The target is a Knr4/Smi1-like domain-containing protein from Stenotrophomonas.

Target sequence: MDNRDRPHTPNFIRSIQSPWLPETGAHTEGLRRLQAHWAEAAIPEDFIELLRWSNGGRCVFPHAYVDLWSIASIIELNDSYQVRRYLGDSLMGIGTDGGSTLIALDLSPSSRGQIVSFDLGDLDISQGKPIAESIAELFCKFDSGQLTSDDLYP

Starting minibinder sequence: MELVSLKEINEMSGIMDFFVKPEGLSKEEAKKKAYATAKRVFEEIKKLDPNAKILVNKLGKGRYVVVLGVSEELKKKISQEDIEKMGEKFYLEN

Predicted structure:
């Protein structure tokens, strides 16, 4: 059964040829909890669509791997890794490369939606590497092979 | 073993994956051990689902991901923990 056949699949996911290992989509209540945790920020709509389709999950790309956190894990792991302390209030961790690379979503008004990678073992705002302008663009670049795991390392 | 493409895996009803991260080995030995591990897992899975498919992708920092395409029925019978334990067992035995 093709992941693209699931109801409410976002268009940018429908175009992906790489295999997903998805989760059950987020409820409205889960989405409200996420927004309340980042109350002064606007979470990008394409990321909300993604969570509504799959609340976390994994994807195997030609030269990369993405392990996205569920809403509950986003809230927990941003606190336990102290992401706000080291990276400020505008960067929200959303997953990893299946290893020790953090994938973060920029919520600042000037760069909202930008995807930035960090070394989870050494969170340092000066070492962030912008890798895409949106989650949709990130998946497109990974799916085409334009972006690889090596491109995520600072 | 015959490997398939990511697209072919994506067309399967069930998908499972696990990592192999060889340590303390040369690049050539690490690759051989990762592929040997994948082959043994694939042989066991094919006993349960003769139409199963497999691919192995190398990732950065010495990691390999092994991806299995299986039937929906088998996916329901074998948990993610089961496939990860099988991978670990055969890695250690090789």
């Amino acid at each position: 059964m093709d992941n693209r056949d699931r109801p409410h699949t976002p268009n940018f996911i429908r175009s992906i040829q790489s295999p997903w290992l998805p989760e059950t989509g987020a409820h409205t209540e889960g989405l409200r909890r996420l927004q309340a945790h980042w109350a002064e920020a606007a979470i990008p709509e394409d990321f909300i669509e993604l969570l509504r389709w799959s609340n976390g999950g994994r994807c195997v790309f030609p030269h990369a791997y993405v392990d996205l956190w569920s809403i509950a894990s986003i809230i927990e792991l941003n606190d336990s890794y102290q992401v706000r302390r080291y990276l400020g209030d505008s960067l929200m961790g959303i997953g990893t490369d299946g290893g020790s690379t953090l994938i973060a979503l920029d919520l600042s008004p000037s760069s909202r939606g930008q995807i930035v990678s960090f070394d989870l073992g050494d969170l340092d705002i000066s070492q962030g590497k912008p890798i895409a302008e949106s989650i949709a663009e990130l998946f497109c670049k990974f799916d085409s092979g334009q972006l690889t795991s090596d491109d995520l390392y600072p | 073993m015959e490997l398939v493409s990511l697209k072919e895996i994506n067309e399967m009803s069930g998908i499972m994956d696990f990592f192999v991260k060889p340590e303390g080995l040369s690049k050539e030995e690490a690759k051989k051990k990762a592929y040997a591990t994948a082959k043994r897992v694939f042989e066991e899975i094919k006993k349960l689902d003769p139409n199963a498919k497999i691919l192995v992708n190398k990732l950065g920092k010495g990691r390999y991901v092994v991806v299995l395409g299986v039937s929906e029925e088998l996916k329901k019978k074998i948990s993610q923990e089961d496939i990860e334990k099988m991978g670990e067992k055969f890695y250690l035995e090789n």

All structures and binding effects here come from computation rather than measurement.

## Round 1: D17E

Binder D17, on strand 1, forms a salt bridge with target R58, hydrogen bonds to Y65 and rests against L21 and Y65. The D17E variant is predicted to perform worse than the starting design, which remains the template, the best design so far. Glutamate keeps both polar interactions but leaves target L21, and binder Q80 loses its hydrogen bond to target R58. The longer acid probably fits less neatly.

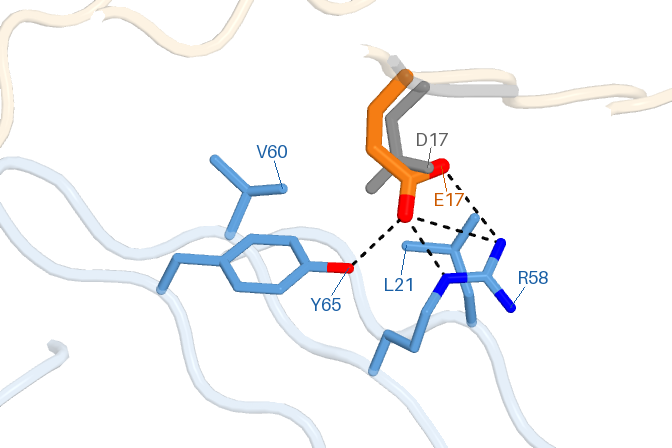
D17E beside target L21, R58, V60 and Y65, with the old side chain gray, the new one orange and target residues blue. The close-ups each come from a single predicted structure, whose polar contacts are dashed; only those that persist from model to model count as bonds in the text.

## Round 2: M12L+S13M+N57V+G60F

Binder loop residues M12 and S13 graze target M1. On strand 2, N57 hydrogen bonds to the backbone of target F61 and P62, while G60 skims S149, D150 and Y153. With all four mutations in place, predicted binding falls sharply. V57 meets target V60 and F60 presses against S149, D150 and Y153, but binder R63 loses its bonds to target D97. That loss may be the cost, though no mutation is isolated.

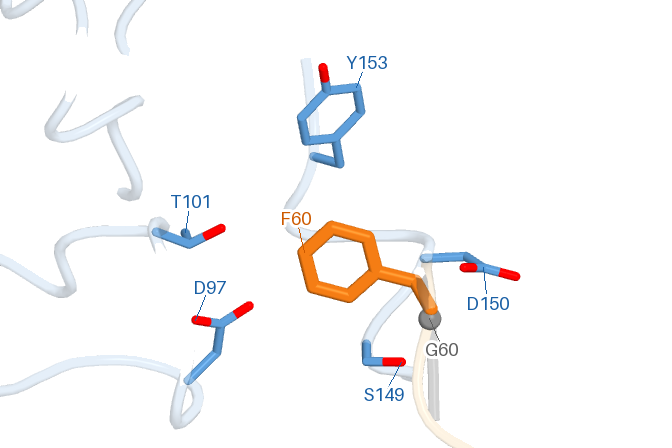
G60F near target D97, S149, D150 and Y153.

## Round 3: R63A

Binder R63, on strand 3, holds target D97 through a salt bridge and a hydrogen bond to its backbone. For predicted binding, R63A is very harmful. Alanine makes no lasting contact, and new hydrogen bonds from binder K21 and K61 to target G98 and S100 do not compensate. The charge pair appears to be an anchor.

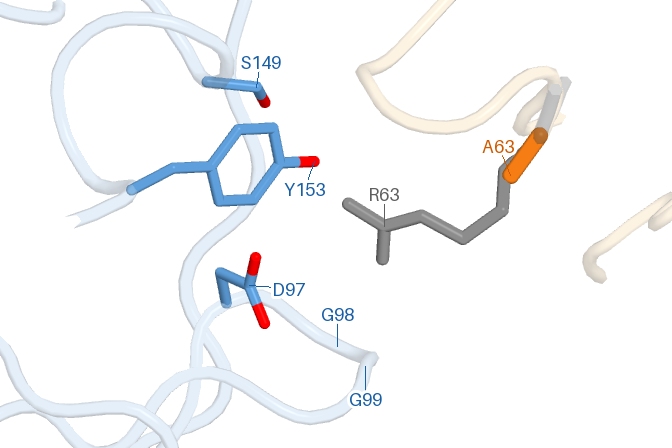
R63A near target D97, G98, G99 and Y153.

## Round 4: L6I+N10R+K61L+R63Q

On binder helix 1, L6 nestles among target P19, V60, F61 and P62, and N10 touches P19 and hydrogen bonds to the Q17 backbone. Binder K61 lies against target Y153, and R63 pairs with D97. This variant is predicted to perform far worse than the template. No reliable bound arrangement emerges, so contacts cannot explain the result, although removing the R63 charge is a reasonable suspect.

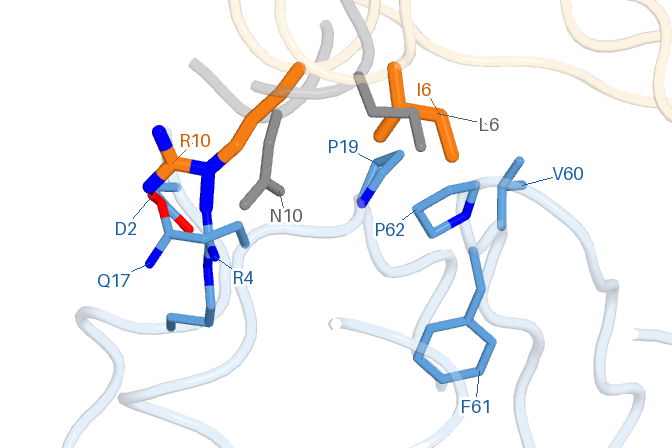
N10R and L6I near target Q17, P19, V60, F61 and P62.

## Round 5: K21R

Binder K21 sits in a loop without consistent target contact. With K21R in place, predicted binding rises, and this becomes the template. Arginine hydrogen bonds to the backbone of target G98, probably because its guanidinium group offers more reach and more donor directions than the lysine amine.

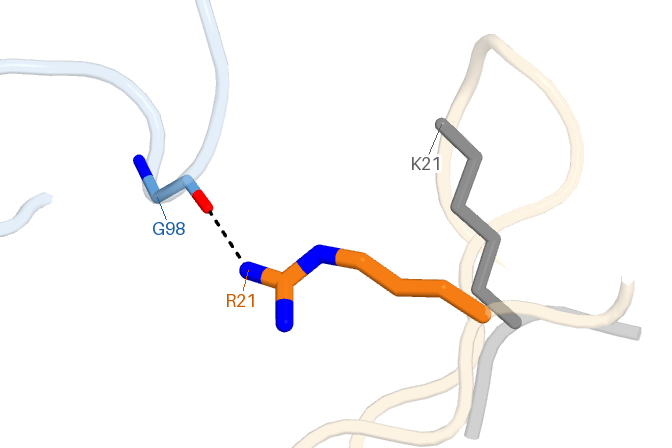
K21R beside target G98.

## Round 6: F19L

Binder F19, on strand 1, lies against target Y65 and G98. F19L is computed to be harmful to binding. Leucine retains both partners, but binder D17 stops packing against Y65. The smaller side chain may cover this patch less well in the present surroundings.

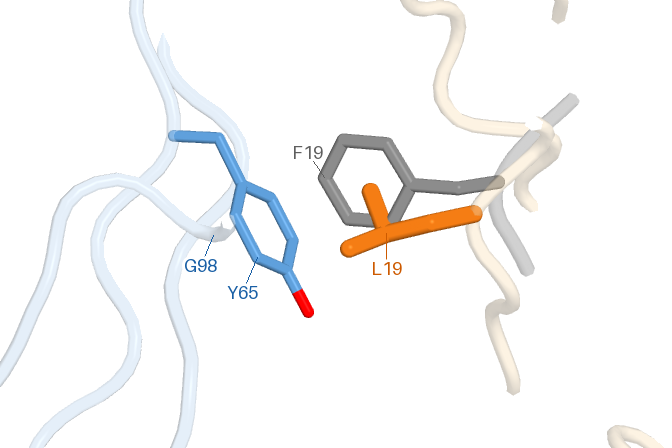
F19L beside target Y65 and G98.

## Round 7: D17L

Binder D17 supplies polar bonds to target R58 and Y65 and also touches L21. The D17L variant is predicted to perform worse than the template. Leucine contacts target L21 and Y65 but cannot make those bonds. Target R58 also loses its hydrogen bond with binder Q80 while gaining a salt bridge with binder E84. In this background, the exchange seems not to pay.

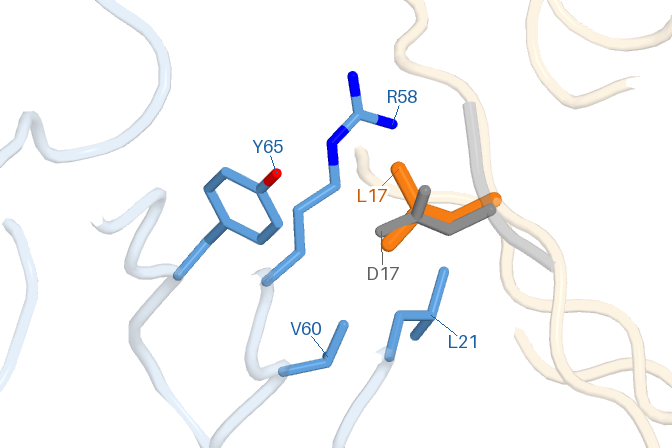
D17L among target L21, R58, V60 and Y65.

## Round 8: F19Q

The ring of binder F19 covers target Y65 and G98. With F19Q in place, modelled binding falls steeply. Glutamine hydrogen bonds to the G98 backbone but gives up the packing. Since leucine costs less, nonpolar coverage probably matters more here than an added hydrogen bond.

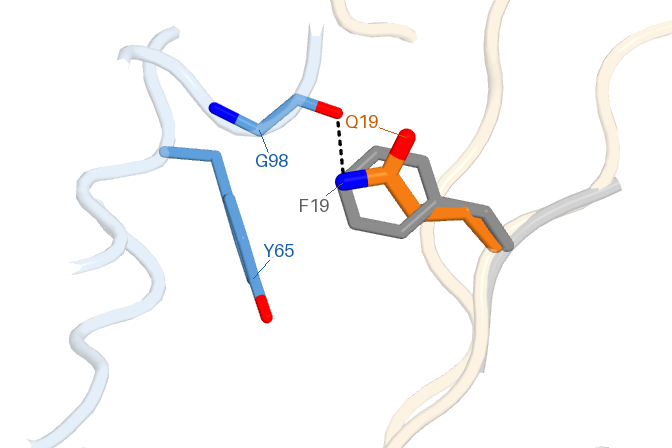
F19Q beside target Y65 and G98.

## Round 9: N57V

Binder N57 hydrogen bonds to the target backbone at F61 and P62. For predicted binding, N57V is beneficial, and it joins K21R in the template. V57 and binder V65 now both meet target V60, while binder K7 and N10 settle against target Q17. Hydrophobic contact apparently suits this spot better than an amide that must shed water to bind. The drop in round 2 therefore likely involves the accompanying mutations.

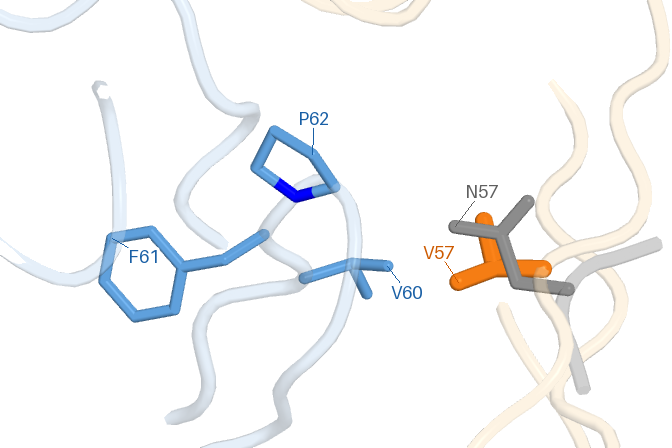
N57V beside target V60, F61 and P62.

## Round 10: L6I+I9L+F19E+R21E

Binder L6 and I9 share target P19, with L6 also reaching V60, F61 and P62. Binder F19 touches target Y65, and R21 bonds to the G98 backbone. The variant is predicted to perform much worse than the template. I6 keeps its partners, but L9 disengages and E21 loses the backbone bond, although E19 hydrogen bonds to target Y65. Two new acids near target D97 may be repelled, but the individual effects cannot be separated.

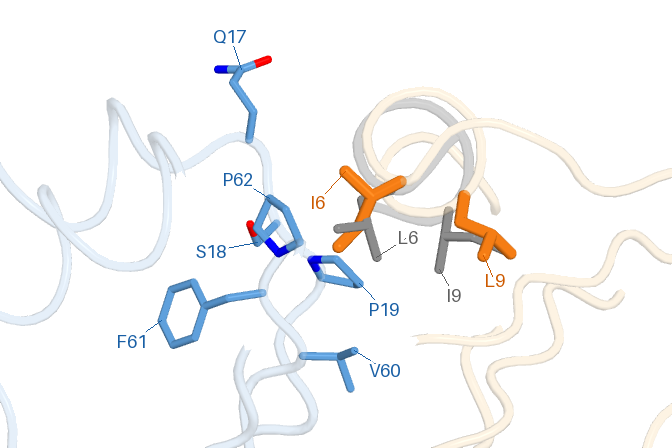
L6I and I9L near target S18, P19, V60, F61 and P62.

## Round 11: V56I

Binder V56, on strand 2, has no stable target partner. With V56I in place, predicted binding stays about level, and the template is unchanged. Isoleucine also stays clear of the target. Some packing elsewhere against target Q17 and V60 disappears, suggesting those particular contacts contribute little.

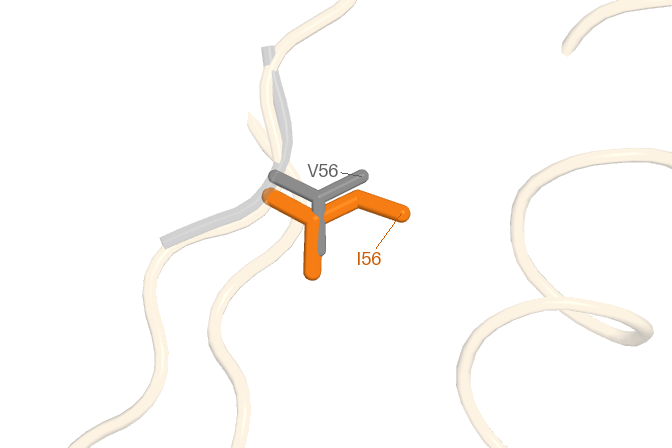
V56I, with no target residue close enough to draw.

## Round 12: M16L+D17L+F19L+L55N

On binder strand 1, M16 brushes target L21, D17 engages L21, R58 and Y65, and F19 touches Y65. Binder L55, on strand 2, makes no regular contact. The combination is predicted to benefit binding, and all four mutations enter the template.

L17 now lies against target L21, R58 and Y65, and L19 against Y65 and G98. Binder V57 reaches target H63, and the L59 backbone hydrogen bonds to target Y153. D17L and F19L were each unfavorable alone in an earlier template, so context matters. The leucines may form a joint hydrophobic surface, or depend on V57. Neither L16 nor N55 steadily touches the target, but either could act indirectly.

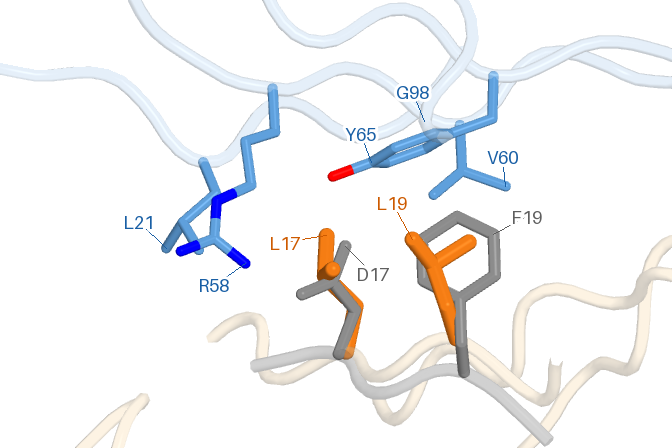
D17L and F19L among target L21, R58, V60, Y65 and G98.

## Round 13: E11Q

Binder E11, on helix 1, only grazes target R4. The E11Q variant is predicted to perform on par with the template and is not kept. Glutamine finds no regular partner, so this peripheral charge probably adds little.

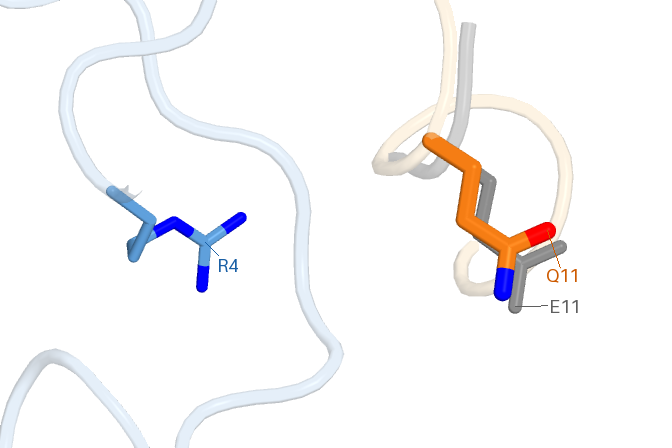
E11Q near target R4.

## Round 14: L6M+I15L+L17A+V67I

Binder L6 contacts target P19, V60, F61 and P62, with I15 also on P19 and V67 on V60. Binder L17 spans target L21, R58 and Y65. With these mutations in place, expected binding falls greatly. L15 gains target L21 and I67 gains P19, but M6 loses F61 and P62, and A17 retains only L21. Poorer filling at binder positions 6 and 17 is a plausible cause, though neither is isolated.

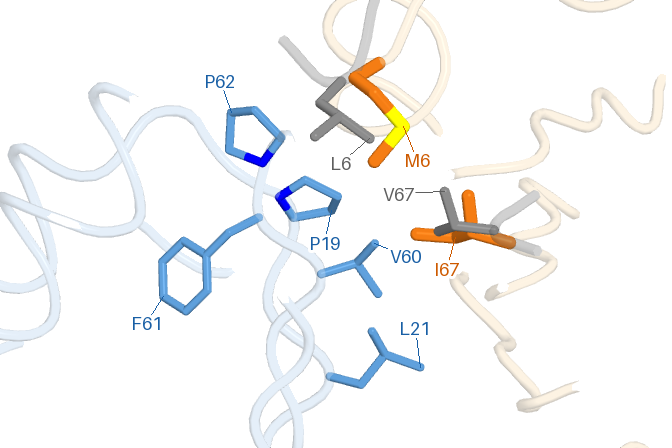
L6M and V67I near target P19, L21, V60, F61 and P62.

## Round 15: E72A

Binder E72, on helix 3, makes no sustained target contact. For predicted binding, E72A is essentially inconsequential, and the template stands. Alanine makes none either, as expected for a position outside the interface.

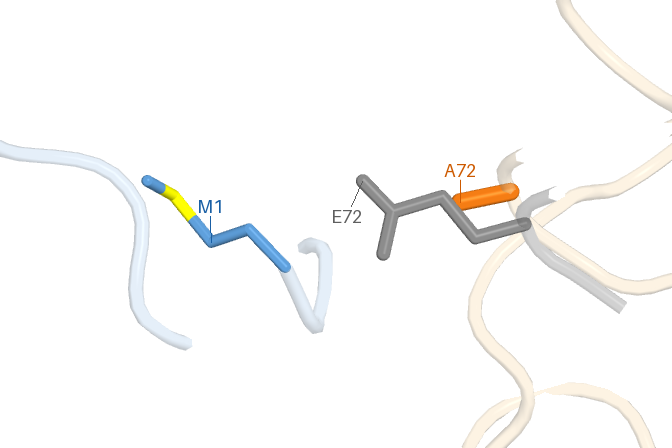
E72A with target M1.

## What the target wants

The best design carries M16L+D17L+F19L+K21R+L55N+N57V. It is predicted to bind far better than the start, with a confidently modelled interface.

Final sequence: MELVSLKEINEMSGILLFLVRPEGLSKEEAKKKAYATAKRVFEEIKKLDPNAKINVVKLGKGRYVVVLGVSEELKKKISQEDIEKMGEKFYLEN

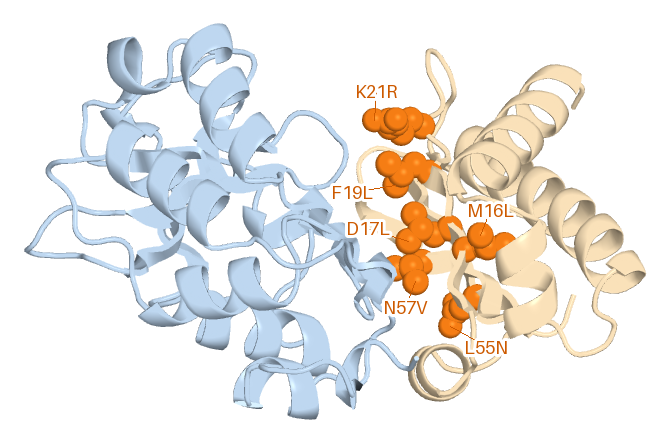
The final complex, with the target pale blue, the binder pale orange and side chains that differ from the start as orange spheres.

The predictions favor a hydrophobic center with polar anchors at its edge. Binder L6, I9 and I15 cover target P19, beside the hydrogen bond from N10 to the target Q17 backbone. Valines at binder positions 57, 65 and 67 surround target V60. Binder L17, L19 and L59 gather around target Y65, though leucines at 17 and 19 are favored only within the round 12 combination. Singly, in the earlier template, aspartate and phenylalanine do better.

At the edge, the predictions favor arginines at binder positions 63 and 21, facing target D97 and G98, while binder E84 pairs with target R58. They argue against removing R63, placing glutamine at 19 or lengthening the acid at 17. With less certainty, because the mutations come in groups, they also discourage acids at binder positions 19 and 21, alanine at 17 and replacing L6.